# Shaping an antibody Fv against HecA

The target was the bacterial hemolysin/hemagglutinin-like protein HecA.

Target sequence: MKEMAAKVAKKNGWKEVDKDIKSKNVGRKIYTDGKNYYSLDTQHGRFEMQNKRGKHQGEIDMDLNKITNKPADKSGRHDINVK

Starting Fv, numbered sequentially along each chain: VH: QVQLVQSGAEVKKPGSSVKVSCKASGGSIITSDISWVRQAPGQGLEWMGWINPQFGDTNYAQKFQGRVIITADESSNTAYMELNSLKSEDTAVYYCAKEMTAQLIGGKYTWFDVYDIWGQGTMVTVSS VL: DIVLTQTPLSLPVSLGDQASISCRSSQSLLDSKGNNNLHWYLQKPGQSPKLLIYKASNRYSGVPDRFSGSGSGTDFTLKISRVEAEDLGVYFCSQEDEEDIVTFGAGTKLELK

Modelled complex:
């Protein structure tokens, strides 16, 4: 899963987040394209999308197709800490 | 360089609605957030809300919650602000503003949370 | 919401004077990364606002070096070392808080004596 995610990130020009953000989200693999954040869901083999504030916006598969029955989770459980 | 061009001035009656457009050229609208800011005659700047044009997520100032709808259309490279139930105190110039695009510094993206590109403004006059 | 208080509201000057404008925040704007998230805009007569200074002290591209920003936490200053005619207008400070709410100061009008 992590190896596939790294290939997707490289193909799409995503960069891994800096060490400060990594330390605030231990155990999460997180990338950014300068617009949004993408955190790896290793259990389902897809990405959770977050905005610049780290707030969850939905999910995409490894081909970057939106998963239409997985909307933004307002509970904060799928947010990331980017402060 | 991205430029924002807004729709023309409007005169509206109380109780009606207005929808102002904000078209980007020279770059894509989805690269950063778009805010709407208004300025009543002789007054300061009042933030209304922003949109993430890629996902459609919005955040509105409490004063406008329930009256404002901000949308974006990637295919036309245009953002919109709709204000409903207009009152005379809504008479103002309405600006769209694009957030400064994140910079790639040392292989890492850095966000600035500032608005470096502004539309020319759209005068909306609400009078009976 | 974070309140930004600007002083003075009107600042009469002669060309060539130094000018100093204050912005005070109801809460600290210093973030965990050491950035002060206070920004300055200039609105010239009849024009849209333009970004001058971001994160307290950084000049935006094309802004002359006679403009400088300083301060930390709740207390911020914009200085113009030698006022020129194109510097006249209204200066606004601004911030965006942790809940993505943007607020502006009321503005300081820089005008000729």
């Amino acid at each position: 899963m992590k190896e596939m995610a790294a290939k997707v990130a490289k193909k799409n020009g995503w960069k891994e987040v800096d060490k400060d953000i990594k330390s605030k989200n231990v155990g999460r693999k997180i990338y950014t394209d300068g617009k949004n954040y993408y955190s790896l869901d290793t259990q389902h083999g897809r990405f959770e999308m977050q905005n610049k504030r780290g707030k969850h916006q939905g999910e995409i598969d490894m081909d970057l197709n939106k998963i239409t029955n997985k909307p933004a989770d307002k509970s904060g459980r799928h947010d990331i800490n980017v402060k | 360089q991205v430029q924002l061009v807004q729709s023309g001035a409007e005169v509206k009656k109380p109780g009606s609605s207005v929808k102002v457009s904000c078209k980007a050229s020279g770059g894509s609208i989805i690269t950063s957030d778009i805010s709407w800011v208004r300025q009543a005659p002789g007054q300061g700047l009042e933030w209304m809300g922003w949109i993430n044009p890629q996902f459609g997520d919005t955040n509105y100032a409490q004063k406008f919650q329930g009256r404002v709808i901000i949308t974006a259309d990637e295919s036309s490279n245009t953002a919109y602000m709709e204000l409903n139930s207009l009152k005379s105190e809504d008479t103002a110039v309405y600006y769209c503003a694009k957030e400064m695009t994140a910079q790639l510094i040392g292989g890492k993206y850095t966000w600035f949370d500032v608005y470096d590109i502004w539309g020319q403004g759209t005068m909306v006059t609400v009078s009976s | 919401d974070i309140v930004l208080t600007q002083t003075p509201l009107s600042l009469p000057v002669s060309l060539g004077d130094q000018a100093s404008i204050s912005c005070r925040s109801s809460q600290s704007l210093l973030d965990s990364k050491g950035n002060n998230n206070l920004h300055w805009y200039l609105q010239k007569p009849g024009q849209s606002p333009k970004l001058l200074i971001y994160k307290a002290s950084n000049r935006y591209s094309g802004v002359p070096d006679r403009f400088s920003g300083s301060g930390s936490g709740t207390d911020f200053t914009l200085k113009i070392s030698r006022v020129e005619a194109e510097d006249l207008g209204v200066y606004f400070c601004s911030q965006e808080d942790e809940e993505d709410i943007v607020t502006f100061g009321a503005g300081t009008k820089l005008e000729l004596k």

All structures and binding outcomes here were predicted by a model, and none was measured.

## Mutant 1: heavy Q54L

Heavy Gln54, in CDR-H2, only grazed target Lys35, Asn36 and Tyr38. The Q54L variant was predicted to bind worse than the starting design, which remained the incumbent. Leucine packed against target Met49 and made a backbone hydrogen bond to target Lys66, but heavy Asp113 and light Glu96 lost contacts with target Arg53, perhaps outweighing the gains.

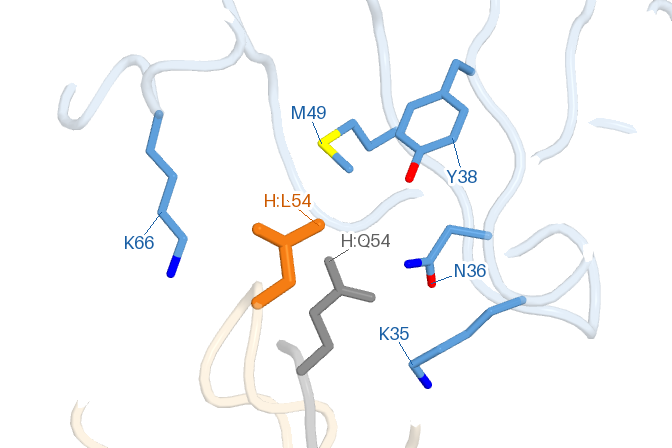
Heavy Q54L, with the old side chain gray, the new one orange, and target residues including Lys35, Met49 and Lys66 blue. These views use one predicted model apiece and draw its polar contacts as dashes; the text counts only contacts that most of the models share.

## Mutant 2: heavy E99K/D113T

In CDR-H3, heavy Glu99 formed a salt bridge with target Lys52, and heavy Asp113 with target Lys52 and Arg53. The predicted affinity conferred by E99K/D113T trailed far behind the incumbent's. No reliable pose emerged. Removing two acids and adding a lysine plausibly turned attraction into repulsion.

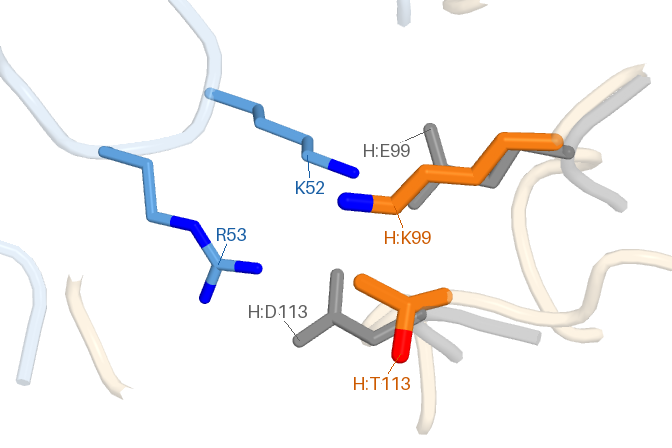
Heavy E99K/D113T laid onto the incumbent's pose, beside target Lys52 and Arg53.

## Mutant 3: heavy L104R

Heavy Leu104, in CDR-H3, brushed target Lys15. When L104R was modeled, the complex was destabilized. The binder could not be placed with confidence, so repulsion between arginine and that lysine was only a guess.

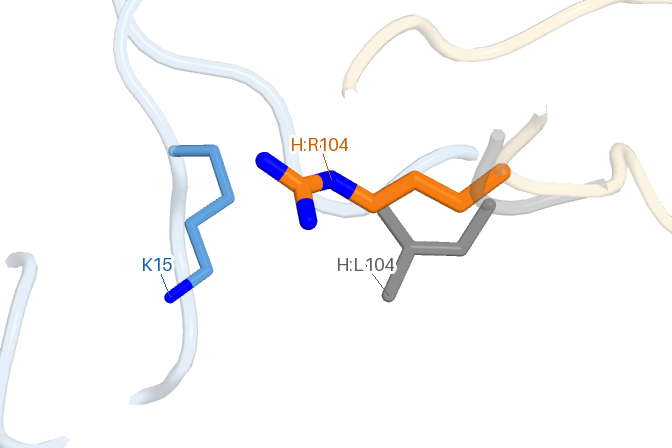
Heavy L104R with target Lys15.

## Mutant 4: heavy E99T/K108W

Heavy Glu99 paired with target Lys52, while heavy Lys108, also in CDR-H3, rested on target Asp18. This variant's affinity was predicted to sink below the incumbent's. Tryptophan covered target Val17 and Asp18, but threonine hardly reached target Lys52. The lost salt bridge probably cost more than the added packing returned.

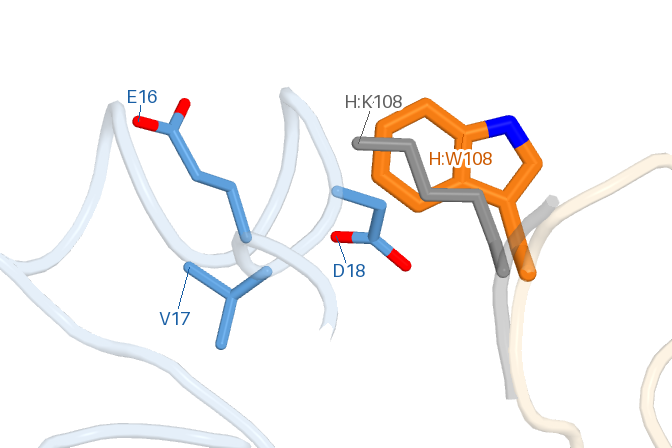
Heavy K108W with target Glu16, Val17 and Asp18.

## Mutant 5: heavy F55K/D57N

In CDR-H2, heavy Phe55 lay against target Met49, and heavy Asp57 skimmed target Gln57. In predicted binding, the pair badly underperformed the incumbent. The pose was uncertain, but both replacements made the loop more positive, which may have suited this lysine-rich surface poorly.

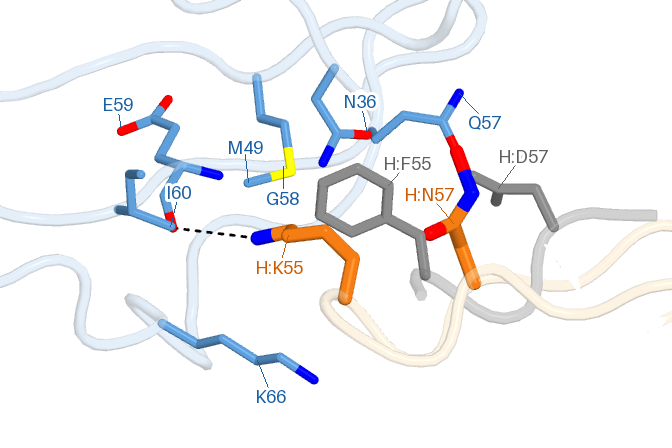
Heavy F55K/D57N with target Asn36, Met49, Gln57 and Lys66.

## Mutant 6: heavy F55R

Here heavy Phe55, the partner of target Met49, was replaced alone. The F55R variant was predicted to bind worse than the incumbent. The binder shifted, with arginine lying against target Lys55 and hydrogen-bonding to the backbone of target His56. Other contacts formed, but hydrogen bonds to target Asn36 and Gly34 disappeared, apparently a poor trade.

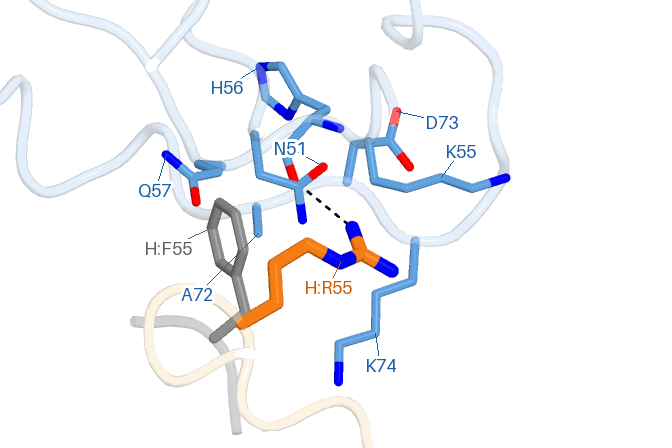
Heavy F55R with target Asn51, Lys55 and His56, the old binder laid onto the new pose.

## Mutant 7: heavy F55Y/E99P, light K33Y

Heavy Phe55 and Glu99 contacted target Met49 and Lys52, respectively, and light Lys33, in CDR-L1, leaned on target Lys83. The computed affinity of this combination fell far short of the incumbent's. Without a dependable pose, blame was hard to assign, though proline removed a salt-bridging acid and may have distorted CDR-H3.

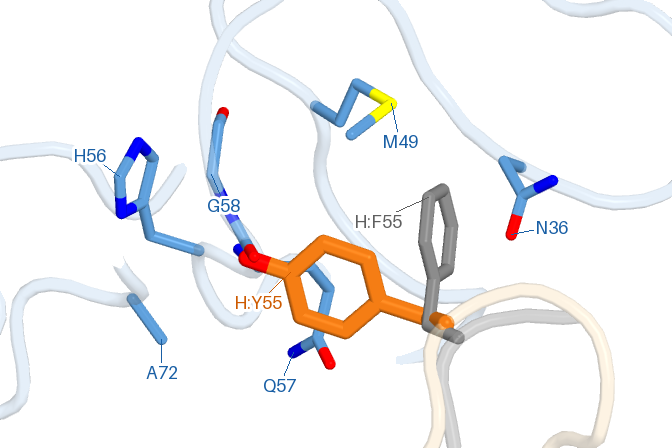
Heavy F55Y laid onto the incumbent's pose, with target Asn36, Met49 and Gln57.

## Mutant 8: heavy Y109N

Heavy Tyr109, in CDR-H3, lay across target Thr32, Asp33 and Gly34. With Y109N, the modeled complex became less stable. Asparagine made only glancing contacts, and heavy Trp111 exchanged its hydrogen bond to the target Gly34 backbone for one to target Tyr37. A small amide apparently could not stand in for the ring's broad face.

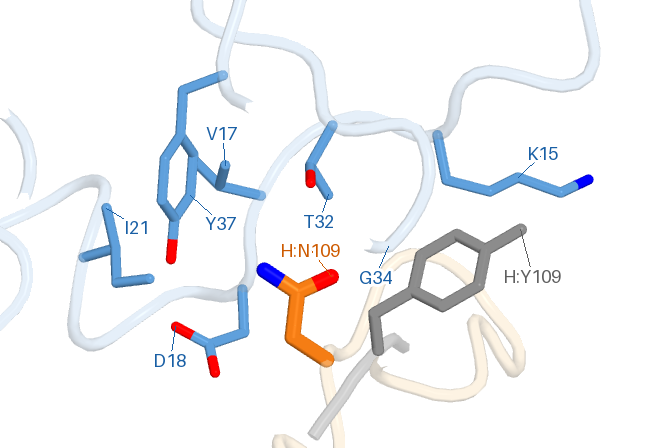
Heavy Y109N with target Asp18, Thr32, Gly34 and Tyr37.

## Mutant 9: light D100S

Light Asp100, in CDR-L3, packed against target Arg53 and formed a salt bridge with it. The D100S variant's predicted affinity stayed about level with that of the incumbent, which was retained. Serine scarcely reached the arginine, so this bridge seemed dispensable, perhaps because other binder acids engaged the same residue.

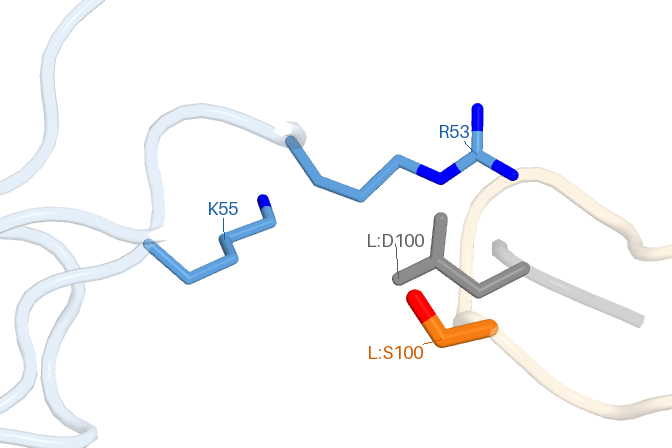
Light D100S with target Arg53 and Lys55.

## Mutant 10: heavy Y109T, light D100K

Heavy Tyr109 covered target Thr32 through Gly34, and light Asp100 paired with target Arg53. These replacements greatly underperformed the incumbent in predicted binding. No trustworthy pose was found. Losing the ring and putting a positive charge near the arginine could both have contributed.

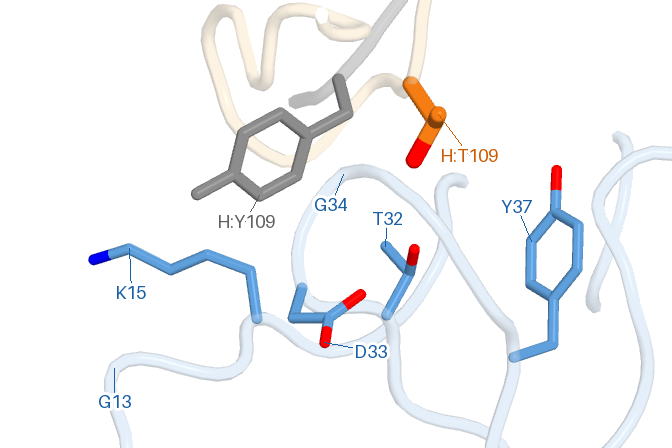
Heavy Y109T with target Thr32, Asp33 and Gly34.

## Mutant 11: heavy I30V/F55S, light E98N

Heavy Ile30 in CDR-H1 grazed target Lys35, heavy Phe55 rested on target Met49, and light Glu98 in CDR-L3 brushed target Lys83. The variant was predicted to bind worse than the incumbent. Its placement was uncertain; loss of the phenyl ring was a plausible but unisolated cause.

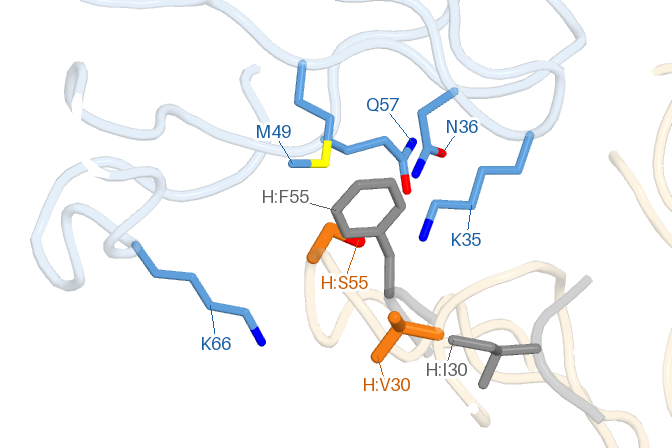
Heavy I30V/F55S with target Lys35, Asn36, Met49 and Gln57.

## Mutant 12: heavy N52T/L104N/Y109G

Heavy Asn52, in CDR-H2, hydrogen-bonded to target Asn36, heavy Leu104 skimmed target Lys15, and heavy Tyr109 covered target Thr32 through Gly34. The trio's predicted affinity trailed the incumbent's by a wide margin. No convincing pose emerged, although mutant 8 suggested that removing the tyrosine was part of the cost.

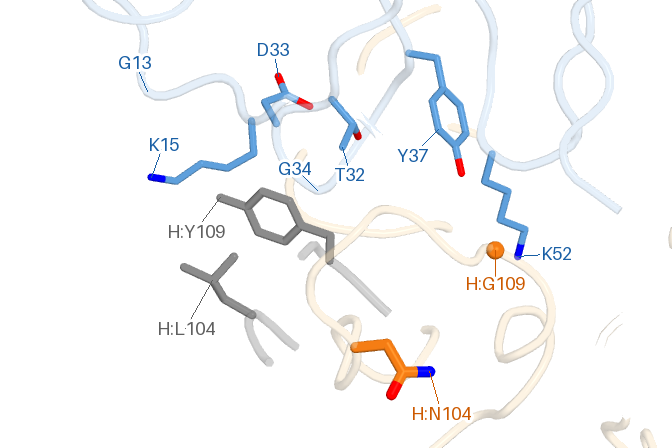
Heavy L104N/Y109G laid onto the incumbent's pose, with target Lys15, Thr32, Asp33 and Gly34.

## Mutant 13: heavy K108Y

Heavy Lys108 rested against target Asp18. When K108Y was modeled, the complex was stabilized, and this mutant became the incumbent. Tyrosine covered target Val17 as well as Asp18, while heavy Leu104 and Tyr109 settled against target Lys15. The ring probably offered a broader packing surface. Tryptophan had made similar contacts in mutant 4, where E99T may have masked any benefit.

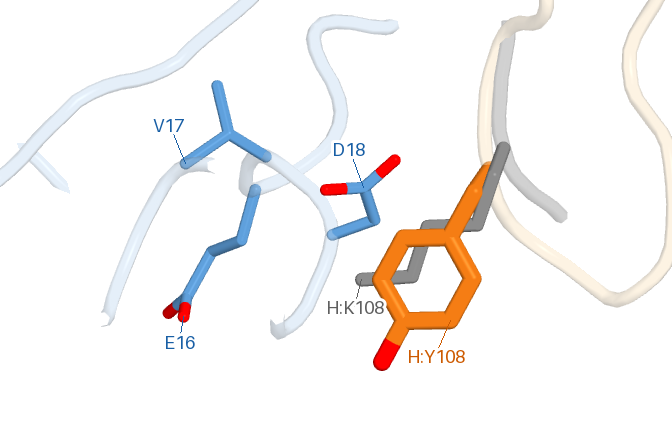
Heavy K108Y with target Glu16, Val17 and Asp18.

## Mutant 14: heavy F55Q, light E96K/E99K

In the new incumbent, heavy Phe55 touched target Asn36, Met49 and Gln57. In CDR-L3, light Glu96 bridged target Lys52 and Arg53, and light Glu99 grazed target Lys83. The variant's predicted affinity rose above the incumbent's, and all three replacements were carried forward.

Heavy Gln55 packed against target Gln57, light Lys99 found no steady partner, and light Lys96 sat near the like charges of target Lys52 and Arg53. These contacts did not explain the gain.

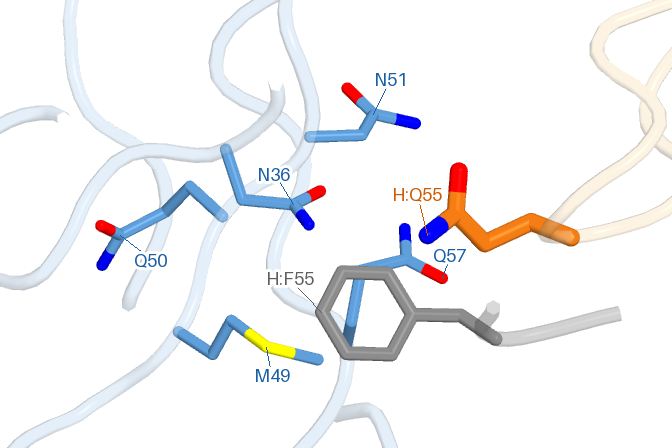
Heavy F55Q with target Asn36, Met49 and Gln57.

## Mutant 15: heavy E99A, light D31E

Heavy Glu99 still paired with target Lys52, whereas light Asp31, in CDR-L1, had no persistent target contact. The pair was predicted to underperform the incumbent severely. Neither new side chain held a contact, and light Ser32 and Lys33 lost their links to target Lys24 and Asp20. Either the missing heavy-chain acid or a disturbed CDR-L1 could have been responsible.

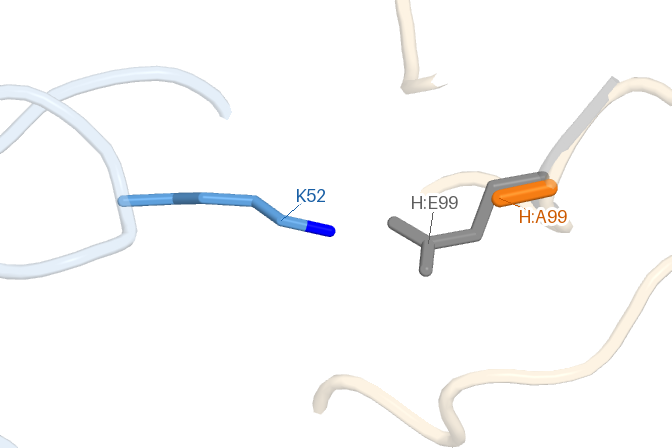
Heavy E99A with target Lys52.

## Mutant 16: heavy E99R/G107L

Heavy Glu99 bridged to target Lys52, and heavy Gly107, in CDR-H3, just reached target Lys15. The variant was predicted to bind far worse than the incumbent. Its pose was unresolved. Charge reversal beside target Lys52 was a likely cause, although leucine might also have restricted the loop.

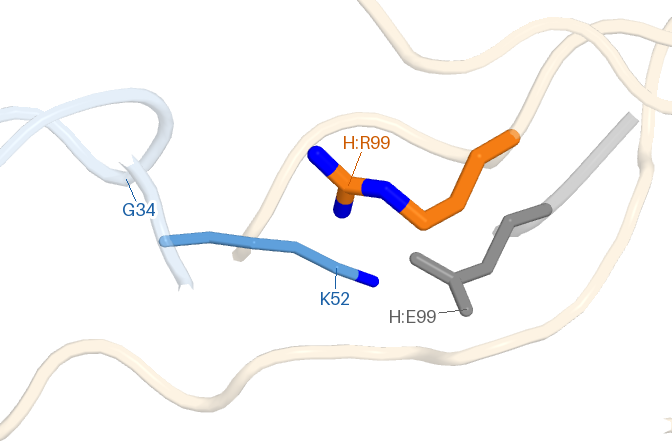
Heavy E99R with target Gly34 and Lys52.

## Mutant 17: heavy Q55Y/W111L

Heavy Gln55 touched target Gln57, and heavy Trp111, in CDR-H3, lay against target Gly34, Lys35, Tyr37 and Lys52. The predicted affinity conferred by Q55Y/W111L exceeded the incumbent's, and both replacements were kept.

Tyrosine hydrogen-bonded to target Asn36 and packed against target Asn36, Asn51 and Gln57, while leucine only skimmed the surface. Heavy Gln54 gained a hydrogen bond to target Lys35, and heavy Asp33 packed against target Lys52. A ring able to hydrogen-bond plausibly suited the amide-rich patch, but neither replacement was tested alone, and the same tyrosine had fared badly in different company in mutant 7.

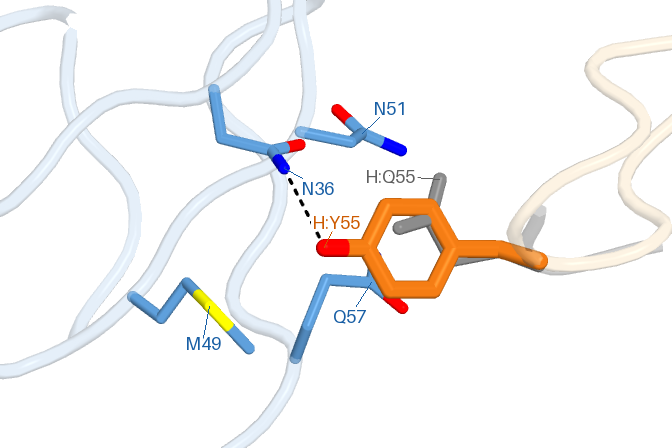
Heavy Q55Y with target Asn36, Met49, Asn51 and Gln57.

## Mutant 18: heavy I30F/D57H

Heavy Ile30 brushed target Lys35, and heavy Asp57 grazed target Asn51 and Arg53. With I30F/D57H, the modeled complex was strongly destabilized, and the incumbent stood. Lacking a credible pose, added bulk and the loss of an acid near target Arg53 remained only possible explanations.

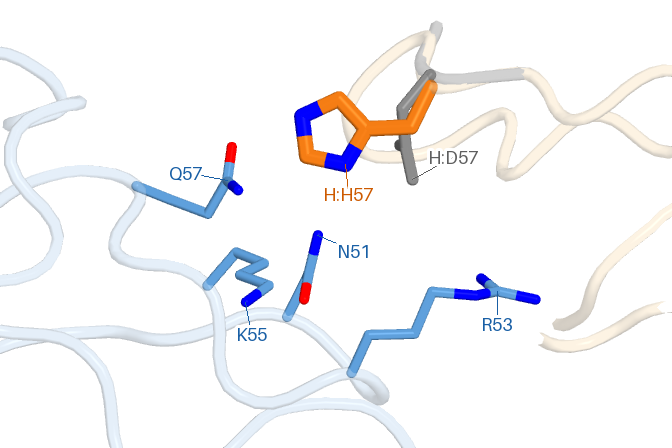
Heavy D57H laid onto the incumbent's pose, with target Asn51 and Arg53.

## The final design and what HecA favored

The best design was mutant 17, carrying heavy F55Y/K108Y/W111L and light E96K/E99K relative to the start. It was predicted to bind far better than the starting Fv, with a confidently modeled interface.

Final sequence: VH: QVQLVQSGAEVKKPGSSVKVSCKASGGSIITSDISWVRQAPGQGLEWMGWINPQYGDTNYAQKFQGRVIITADESSNTAYMELNSLKSEDTAVYYCAKEMTAQLIGGYYTLFDVYDIWGQGTMVTVSS VL: DIVLTQTPLSLPVSLGDQASISCRSSQSLLDSKGNNNLHWYLQKPGQSPKLLIYKASNRYSGVPDRFSGSGSGTDFTLKISRVEAEDLGVYFCSQKDEKDIVTFGAGTKLELK

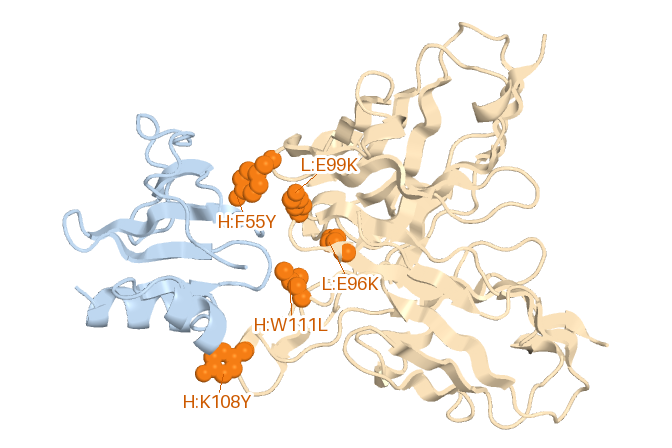
The final complex, with the target pale blue, the binder pale orange and side chains differing from the start as orange spheres.

The predictions favored acids facing target Lys52 and Arg53, supplied by heavy Asp33, Glu99 and Asp113. Every mutant replacing heavy Glu99 lost ground, although none changed it alone. Light-chain acids there seemed less important: serine was tolerated at light 100, and lysine at light 96 was part of an improved design.

Around that charged center, the models favored aromatic rings: heavy Tyr108 on target Val17 and Asp18, heavy Tyr109 across target Thr32 through Gly34, and, less certainly, heavy Tyr55 among target Asn36, Asn51 and Gln57. Heavy Gln54 and light Ser32 and Lys33 added polar contacts, while heavy 111 did not need a ring in the final setting. The predictions argued against small side chains at heavy 109, positive charge at heavy 55 or 104, and giving up the acid at heavy 99.